Substitutions in a minibinder against glycine cleavage system protein H

A loop phenylalanine, flanked by acidic strands and a few short helices, is the most distinctive residue of this site on bacterial glycine cleavage system protein H. All structures and effects described here came from computation rather than experiment.

Target: MPINPQETIYYKRARFTTRLPLGRMYDRSHFWRLEMEPDLYRVGLTKFATRMLGDLVEVDFQAKVGDPVTFGQVLGTIEGFKAVSELYSMMEGEFAGLNTDLMNDPTLLDSDPYDAGWLYLIRGTAGETSLDVQGYIALLDATVDRMLEQQGSESKGKPC

Starting binder (93 residues): RPRERRLLAVYDFRLDGRPVELSLYESPNRGVLARLSRGGWVYARRQGDRVRFRELTSSGSVDNAEAEDRDELAARTRDLPEEARERFFELFE

In silico complex, binder last:
Amino acid sequence: MPINPQETIYYKRARFTTRLPLGRMYDRSHFWRLEMEPDLYRVGLTKFATRMLGDLVEVDFQAKVGDPVTFGQVLGTIEGFKAVSELYSMMEGEFAGLNTDLMNDPTLLDSDPYDAGWLYLIRGTAGETSLDVQGYIALLDATVDRMLEQQGSESKGKPC
Amino acid sequence: RPRERRLLAVYDFRLDGRPVELSLYESPNRGVLARLSRGGWVYARRQGDRVRFRELTSSGSVDNAEAEDRDELAARTRDLPEEARERFFELFE
């Protein structure tokens, strides 16, 4: 189901612009979760995370349906042109599925991160580190500011 | 935390009569990622006893395939320079 723009909040800081869906939770690793039914959550990456990875090339899940998972457990890997990263469980529970459309076309992560580009399903309870959209915006503010400061410091302080 | 990709090698060759540069990048899980200077990329990785192969064409289409052995992988990479093809063949080692 496409995201209704009226159910999003516009965000811009520096050169990064996005719309963040309301009514879902986020975390400090730039995952989002959406409750699909009681104790069943769909999880994906935010647009910010996909921009940090660059054009997406591959998603590989090691977790299998039915596997018990713990909060922060590595479930797989994601590769973009700029970077590679591990995919972590946002929750304690049971791995309940993955997005087969994404397995065939990882570009969905960038083109439609909040709908078609979801990553996995998990049945269980959410971790305490989750943020509502306003909390995630505060995280993005801090993160973007650190990246801008780091760019300046790297250009000046490079050792021989 | 995302980690940057490292460039491993660069090869110059001809594809359809035109000069092209192929850049090879480090990939986790013993994968191979190649970018073409005229656009597109080719990604391959061992998955079980097969090699999963994915290509982004210059038109933006994503093509997927699998190779069960070296002969099939050779067919999928026949247009790439031989040095780059050897990196793909190592996926069966």
């Amino acid at each position: 189901m496409p995201i209704n723009p009226q159910e999003t909040i516009y965000y811009k800081r520096a050169r990064f612009t996005t719309r963040l869906p309301l009514g879902r939770m986020y975390d400090r690793s730039h995952f989002w979760r959406l409750e699909m039914e009681p104790d069943l959550y769909r999880v994906g990456l935010t647009k910010f995370a996909t921009r940090m990875l660059g054009d997406l090339v591959e998603v590989d899940f090691q977790a299998k349906v039915g596997d018990p998972v713990t909060f922060g457990q590595v479930l797989g890997t994601i590769e973009g042109f700029k970077a590679v990263s591990e995919l972590y469980s946002m929750m304690e529970g049971e791995f309940a599925g993955l997005n087969t459309d994404l397995m065939n076309d990882p570009t969905l992560l960038d083109s439609d991160p909040y709908d078609a580009g979801w990553l996995y399903l998990i049945r269980g309870t959410a971790g305490e580190t989750s943020l509502d959209v306003q909390g995630y915006i505060a995280l993005l503010d801090a993160t973007v500011d650190r990246m801008l400061e780091q760019q300046g410091s790297e250009s000046k302080g490079k050792p021989c | 935390r995302p980690r940057e990709r490292r460039l491993l090698a660069v090869y110059d060759f001809r594809l359809d009569g035109r000069p092209v540069e192929l850049s090879l990048y480090e990939s986790p899980n013993r994968g191979v990622l190649a970018r073409l200077s005229r656009g597109g990329w080719v990604y391959a990785r061992r998955q079980g006893d097969r090699v999963r192969f994915r290509e982004l064409t210059s038109s933006g289409s994503v093509d997927n395939a699998e190779a069960e052995d070296r002969d099939e992988l050779a067919a999928r990479t026949r247009d790439l320079p031989e040095e780059a093809r050897e990196r793909f063949f190592e996926l069966f080692e």

Each candidate was built on, and compared with, the best design so far. Substitutions always refer to the binder.

(1) S27H+Y43K+R54Y was flagged for a large drop in predicted affinity. The original strand residues S27 and Y43 had hydrogen-bonded to target E79, while R54 had paired with target E58 and bonded to the backbone of V57 and M103. No reliable pose emerged, and the loss could not be assigned to one substitution.

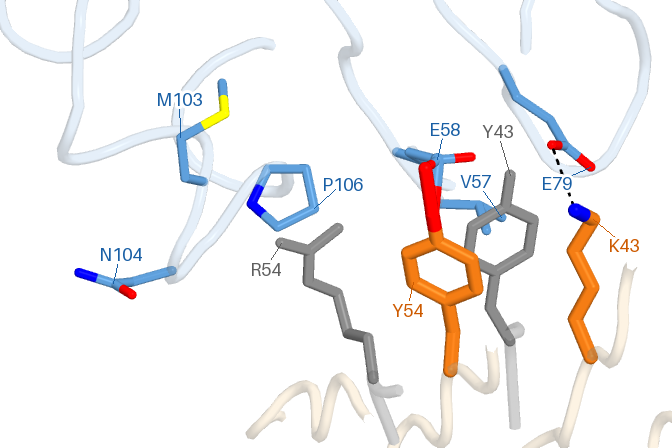
R54Y and Y43K near target V57, E58, E79, M103, N104 and P106, with old side chains gray, new ones orange and target residues blue. Only one of the repeated predictions is pictured each time, with dashes for its possible hydrogen bonds; some don't hold up in repeat predictions, and the text doesn't count them.

(2) The computed verdict on P2H+E4D+Y43G was that binding worsened. Binder loop residues P2 and E4 had only grazed the target, whereas Y43 had rested on target V57, E58 and E79. Losing that ring was a plausible cause, although it was not isolated and the new pose was uncertain.

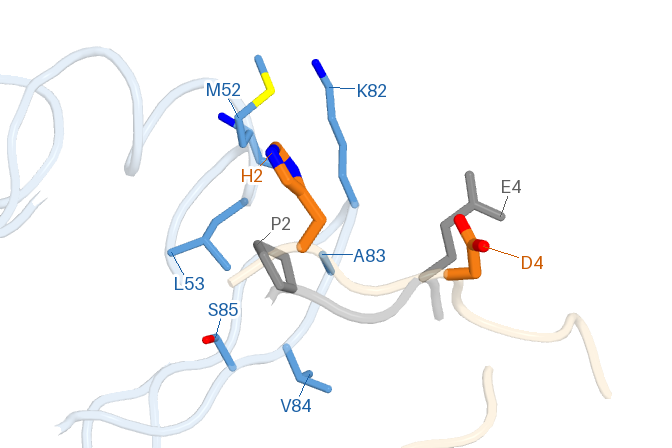
P2H and E4D, overlaid on the earlier pose, near target M52, L53 and K82 to S85.

(3) S27F was predicted to be highly detrimental to binding. Phenylalanine could not keep the serine's hydrogen bond to target E79 and needed much more room. Either might have mattered, but no dependable pose was obtained.

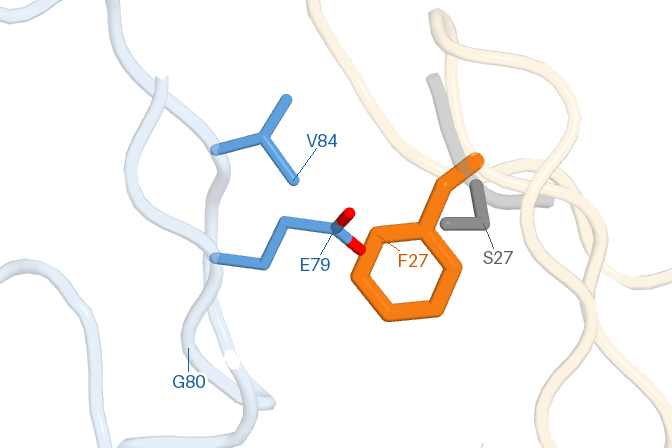
S27F, overlaid on the earlier pose, near target E79, G80 and V84.

(4) With R45E in the binder, affinity was expected to fall. The arginine, on a strand, had formed salt bridges with target E58 and D60. The new pose was unresolved, but a carboxylate facing these acids would probably be repelled.

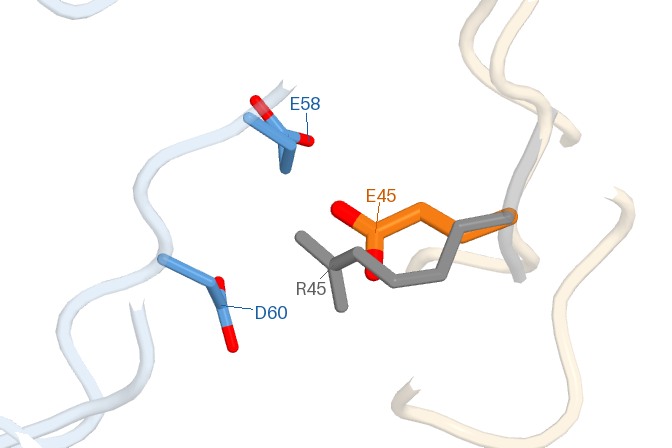
R45E, overlaid on the earlier pose, near target E58 and D60.

(5) In the screen, R3Y was predicted to leave binding about unchanged. Both residues joined this binder loop to target V84 through a backbone hydrogen bond, which presumably explained the tolerance. Binder Y43 lost its packing on target V57, and the starting design was retained.

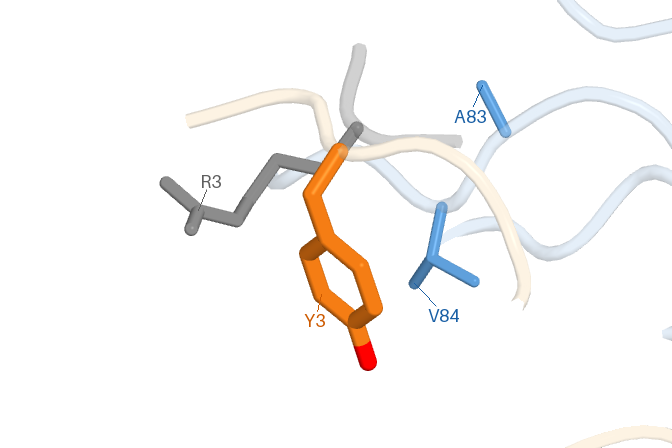
R3Y near target A83 and V84.

(6) P28S+R35H+Y43F lowered predicted affinity. On the binder's sheet, P28 had lain against target E79 and V84, R35 had covered target F81, and the Y43 hydroxyl had bonded to E79. With no trustworthy pose, these possible losses could not be separated.

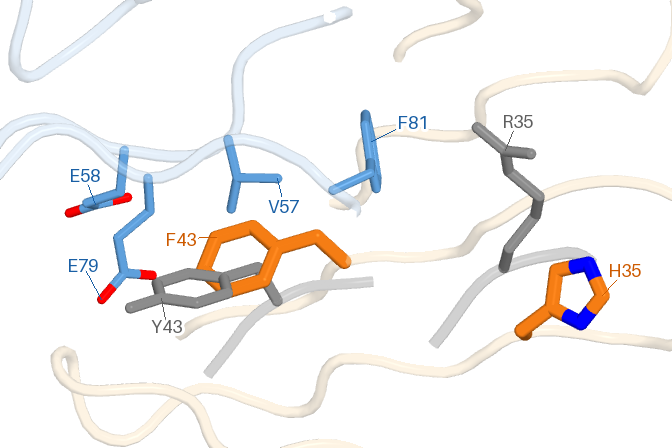
Y43F and R35H near target V57, E58, E79 and F81.

(7) For P2F+L56R+V62I, modelled binding improved. Where proline had made only glancing contact, binder F2 packed against target A49, M52, L53, A83 and S85, a largely nonpolar patch suited to an aromatic ring. On the binder's strands, R56 added a salt bridge to target D55 that leucine could not make, while I62 loosened the valine's contact with target D105. Binder R1 also gained a backbone hydrogen bond to target S85. Individual contributions were unknown, and all three substitutions were carried forward.

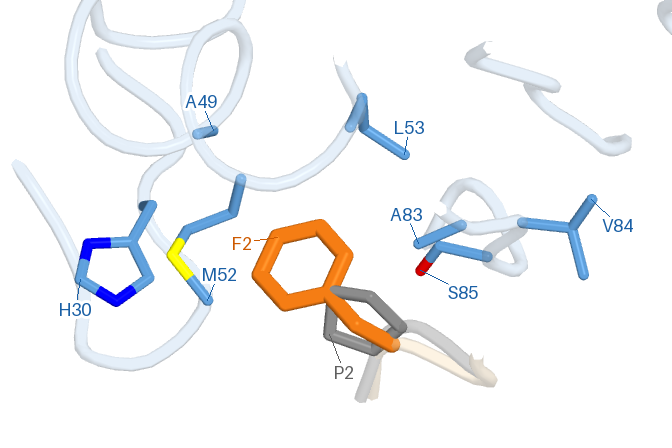
P2F near target H30, A49, M52, L53, A83, V84 and S85.

(8) Relative to the best design so far, L33A was predicted to benefit binding and was kept. The leucine, on a strand, had touched target V57 and F81; alanine touched only F81. Binder R35 gained a salt bridge to target D55, although hydrogen bonds from binder R5, N29 and Y43 were lost. The smaller side chain may have let the surfaces settle differently, but the contacts gave no clear explanation.

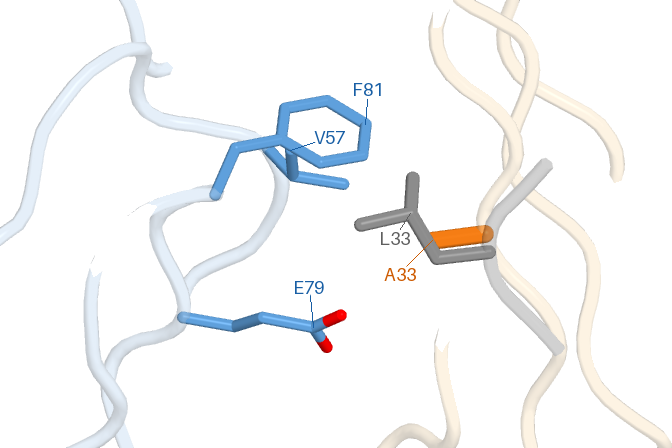
L33A near target V57, E79 and F81.

(9) A binder carrying R54E+R56H was expected to lose much of its affinity, and it yielded no reliable pose. Binder R56 had by then been resting on target T107. R54E removed the arginine's bonds to the target backbone and put a negative charge beside target E58, making it the likelier, though unproven, cause.

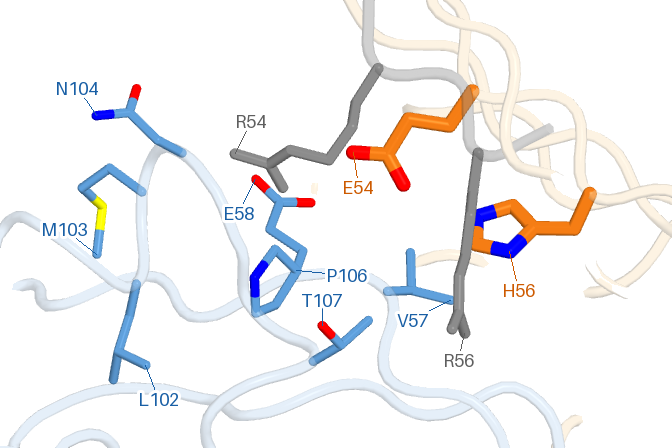
R54E and R56H near target V57, E58, L102, M103, N104, P106 and T107.

(10) E4R+R52K was predicted to strengthen binding, and both substitutions were retained. Binder R4, like the glutamate, barely reached target K82, and K52 preserved the strand's salt bridge to target E58. Binder Y43 gained a hydrogen bond to E58. Added positive charge may have suited this acidic site, but the direct contacts explained little.

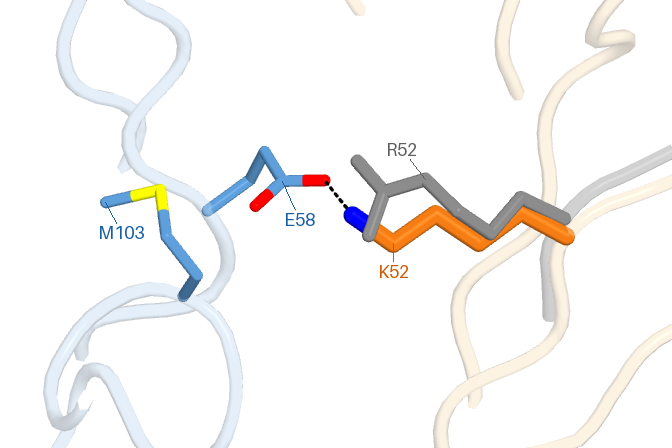
R52K near target E58 and M103.

(11) P28E was flagged for reduced predicted affinity. The glutamate kept the proline's packing on target E79 and V84 and added a backbone hydrogen bond to E79. However, binder N29 and Y43 lost their bonds to target D60 and E58, respectively. Placing an acid beside E79 may have been unfavorable in this setting.

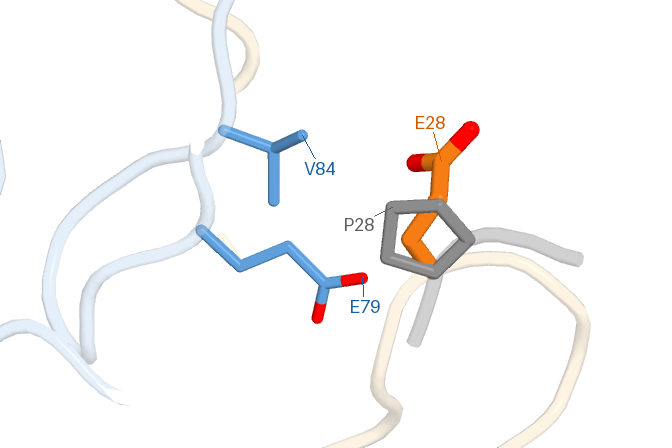
P28E near target E79 and V84.

(12) The verdict on R1M+S27F was a large decline in computed binding. At the binder's N-terminus, the backbone hydrogen bond moved from target S85 to Y88. Binder F27 traded the serine's bond to target E79 for packing on V57, E79, F81 and V84, while binder F2 withdrew from target A49 and M52. The bulky ring may have shifted the interface.

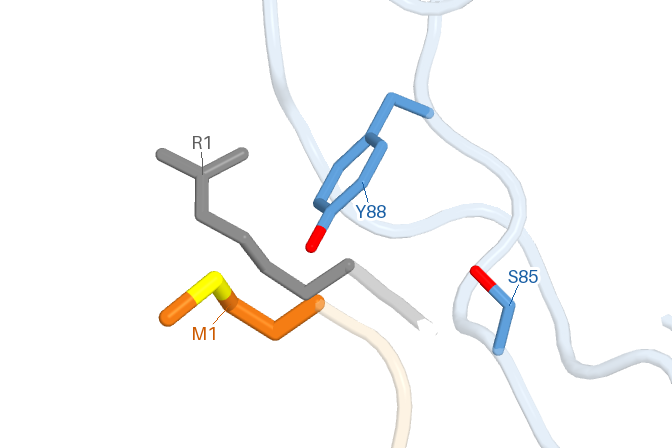
R1M near target S85 and Y88.

(13) S27F alone, now on the best design so far, was predicted to be strongly detrimental. The ring packed on target F81 and V84, but the serine's hydrogen bond was gone, and binder R5 lost its salt bridge to target E79 and its bond to the G80 backbone. New hydrogen bonds from binder R5, N29 and Y43 apparently did not compensate.

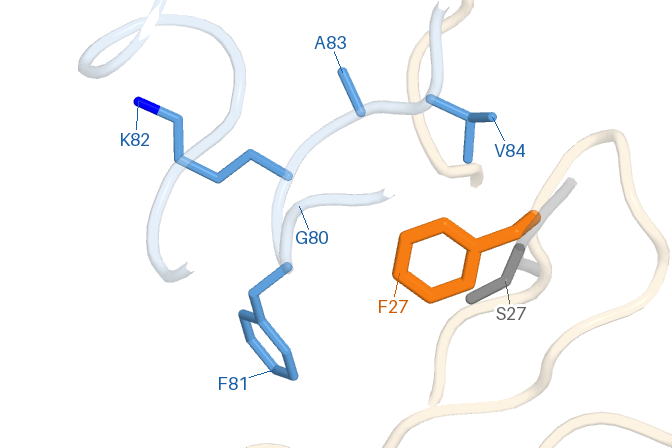
S27F, with the old binder overlaid on the new pose, near target G80 to V84.

(14) With N29F, affinity was expected to decrease. This binder loop residue exchanged a hydrogen bond to target D60 for packing on target T77, E79 and V84, and binder R3 lost its salt bridge to target E86. A polar side chain seemed better matched to this acidic surface.

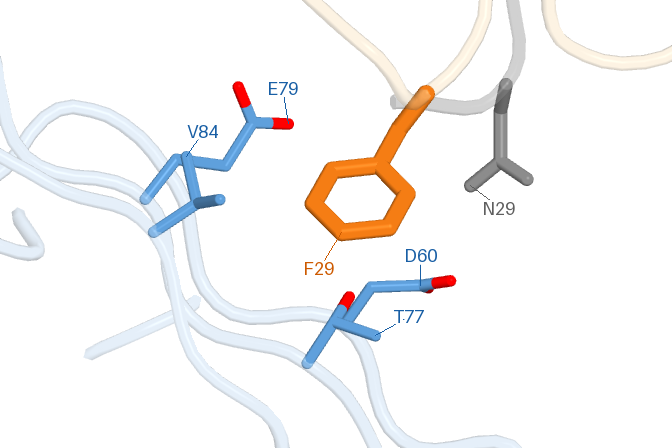
N29F near target D60, T77, E79 and V84.

(15) R1M+S27F+P28E was predicted to leave binding roughly unchanged and was not adopted. Binder M1 kept the backbone bond to target S85, F27 lay on target V57 and E79, and E28 bonded through its backbone to E79. Adding P28E thus offset the penalty of R1M+S27F, despite being unfavorable alone. It may have helped accommodate the ring, but the contacts did not settle this.

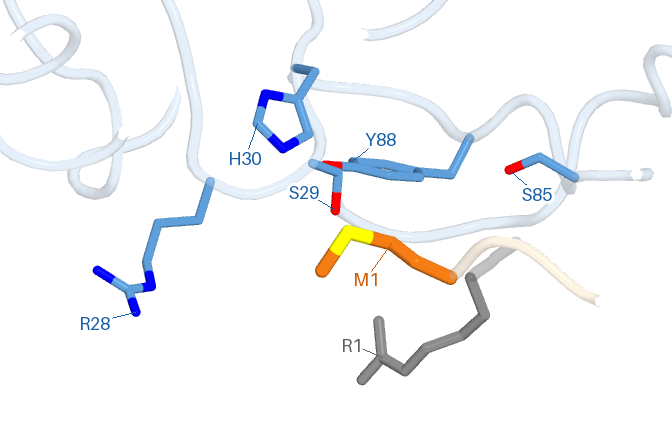
R1M near target R28, S29, H30, S85 and Y88.

The best design overall was candidate 10, which carried P2F+E4R+L33A+R52K+L56R+V62I. It had a confidently modelled interface and was predicted to bind far better than the starting design.

Final binder: RFRRRRLLAVYDFRLDGRPVELSLYESPNRGVAARLSRGGWVYARRQGDRVKFRERTSSGSIDNAEAEDRDELAARTRDLPEEARERFFELFE

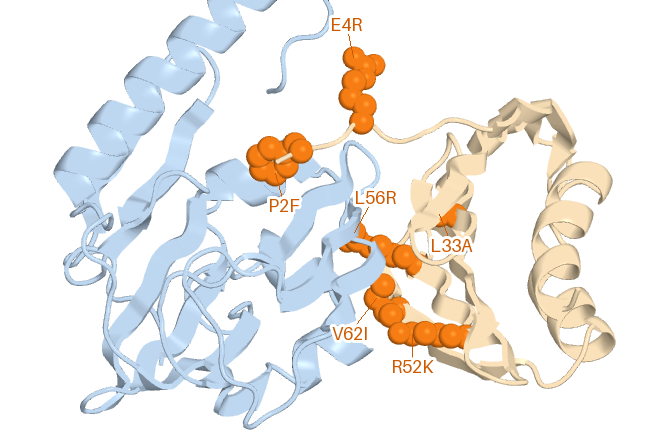
The final complex, with the target pale blue, the binder pale orange and side chains that differ from the start as orange spheres.

The predictions favored a binder that enclosed target F81 with R5, Y25, R35, W41 and a small residue at position 33. The best design also placed an aromatic F2 on the target's helical patch around M52 and L53, and held target V84 through the backbone at position 3, where arginine or tyrosine served. Basic side chains met the target's acids: R5 at E79, R35 at D55, R45 at E58 and D60, and K52 and R54 at E58. Small polar residues were preferred at binder positions 27 and 29, along with proline at 28, and every candidate replacing Y43 or R54 fared worse, though always alongside other changes. The predictions argued against acids facing target E58 and D60, and against introducing a bulky ring or an acid beside target E79 without a compensating change.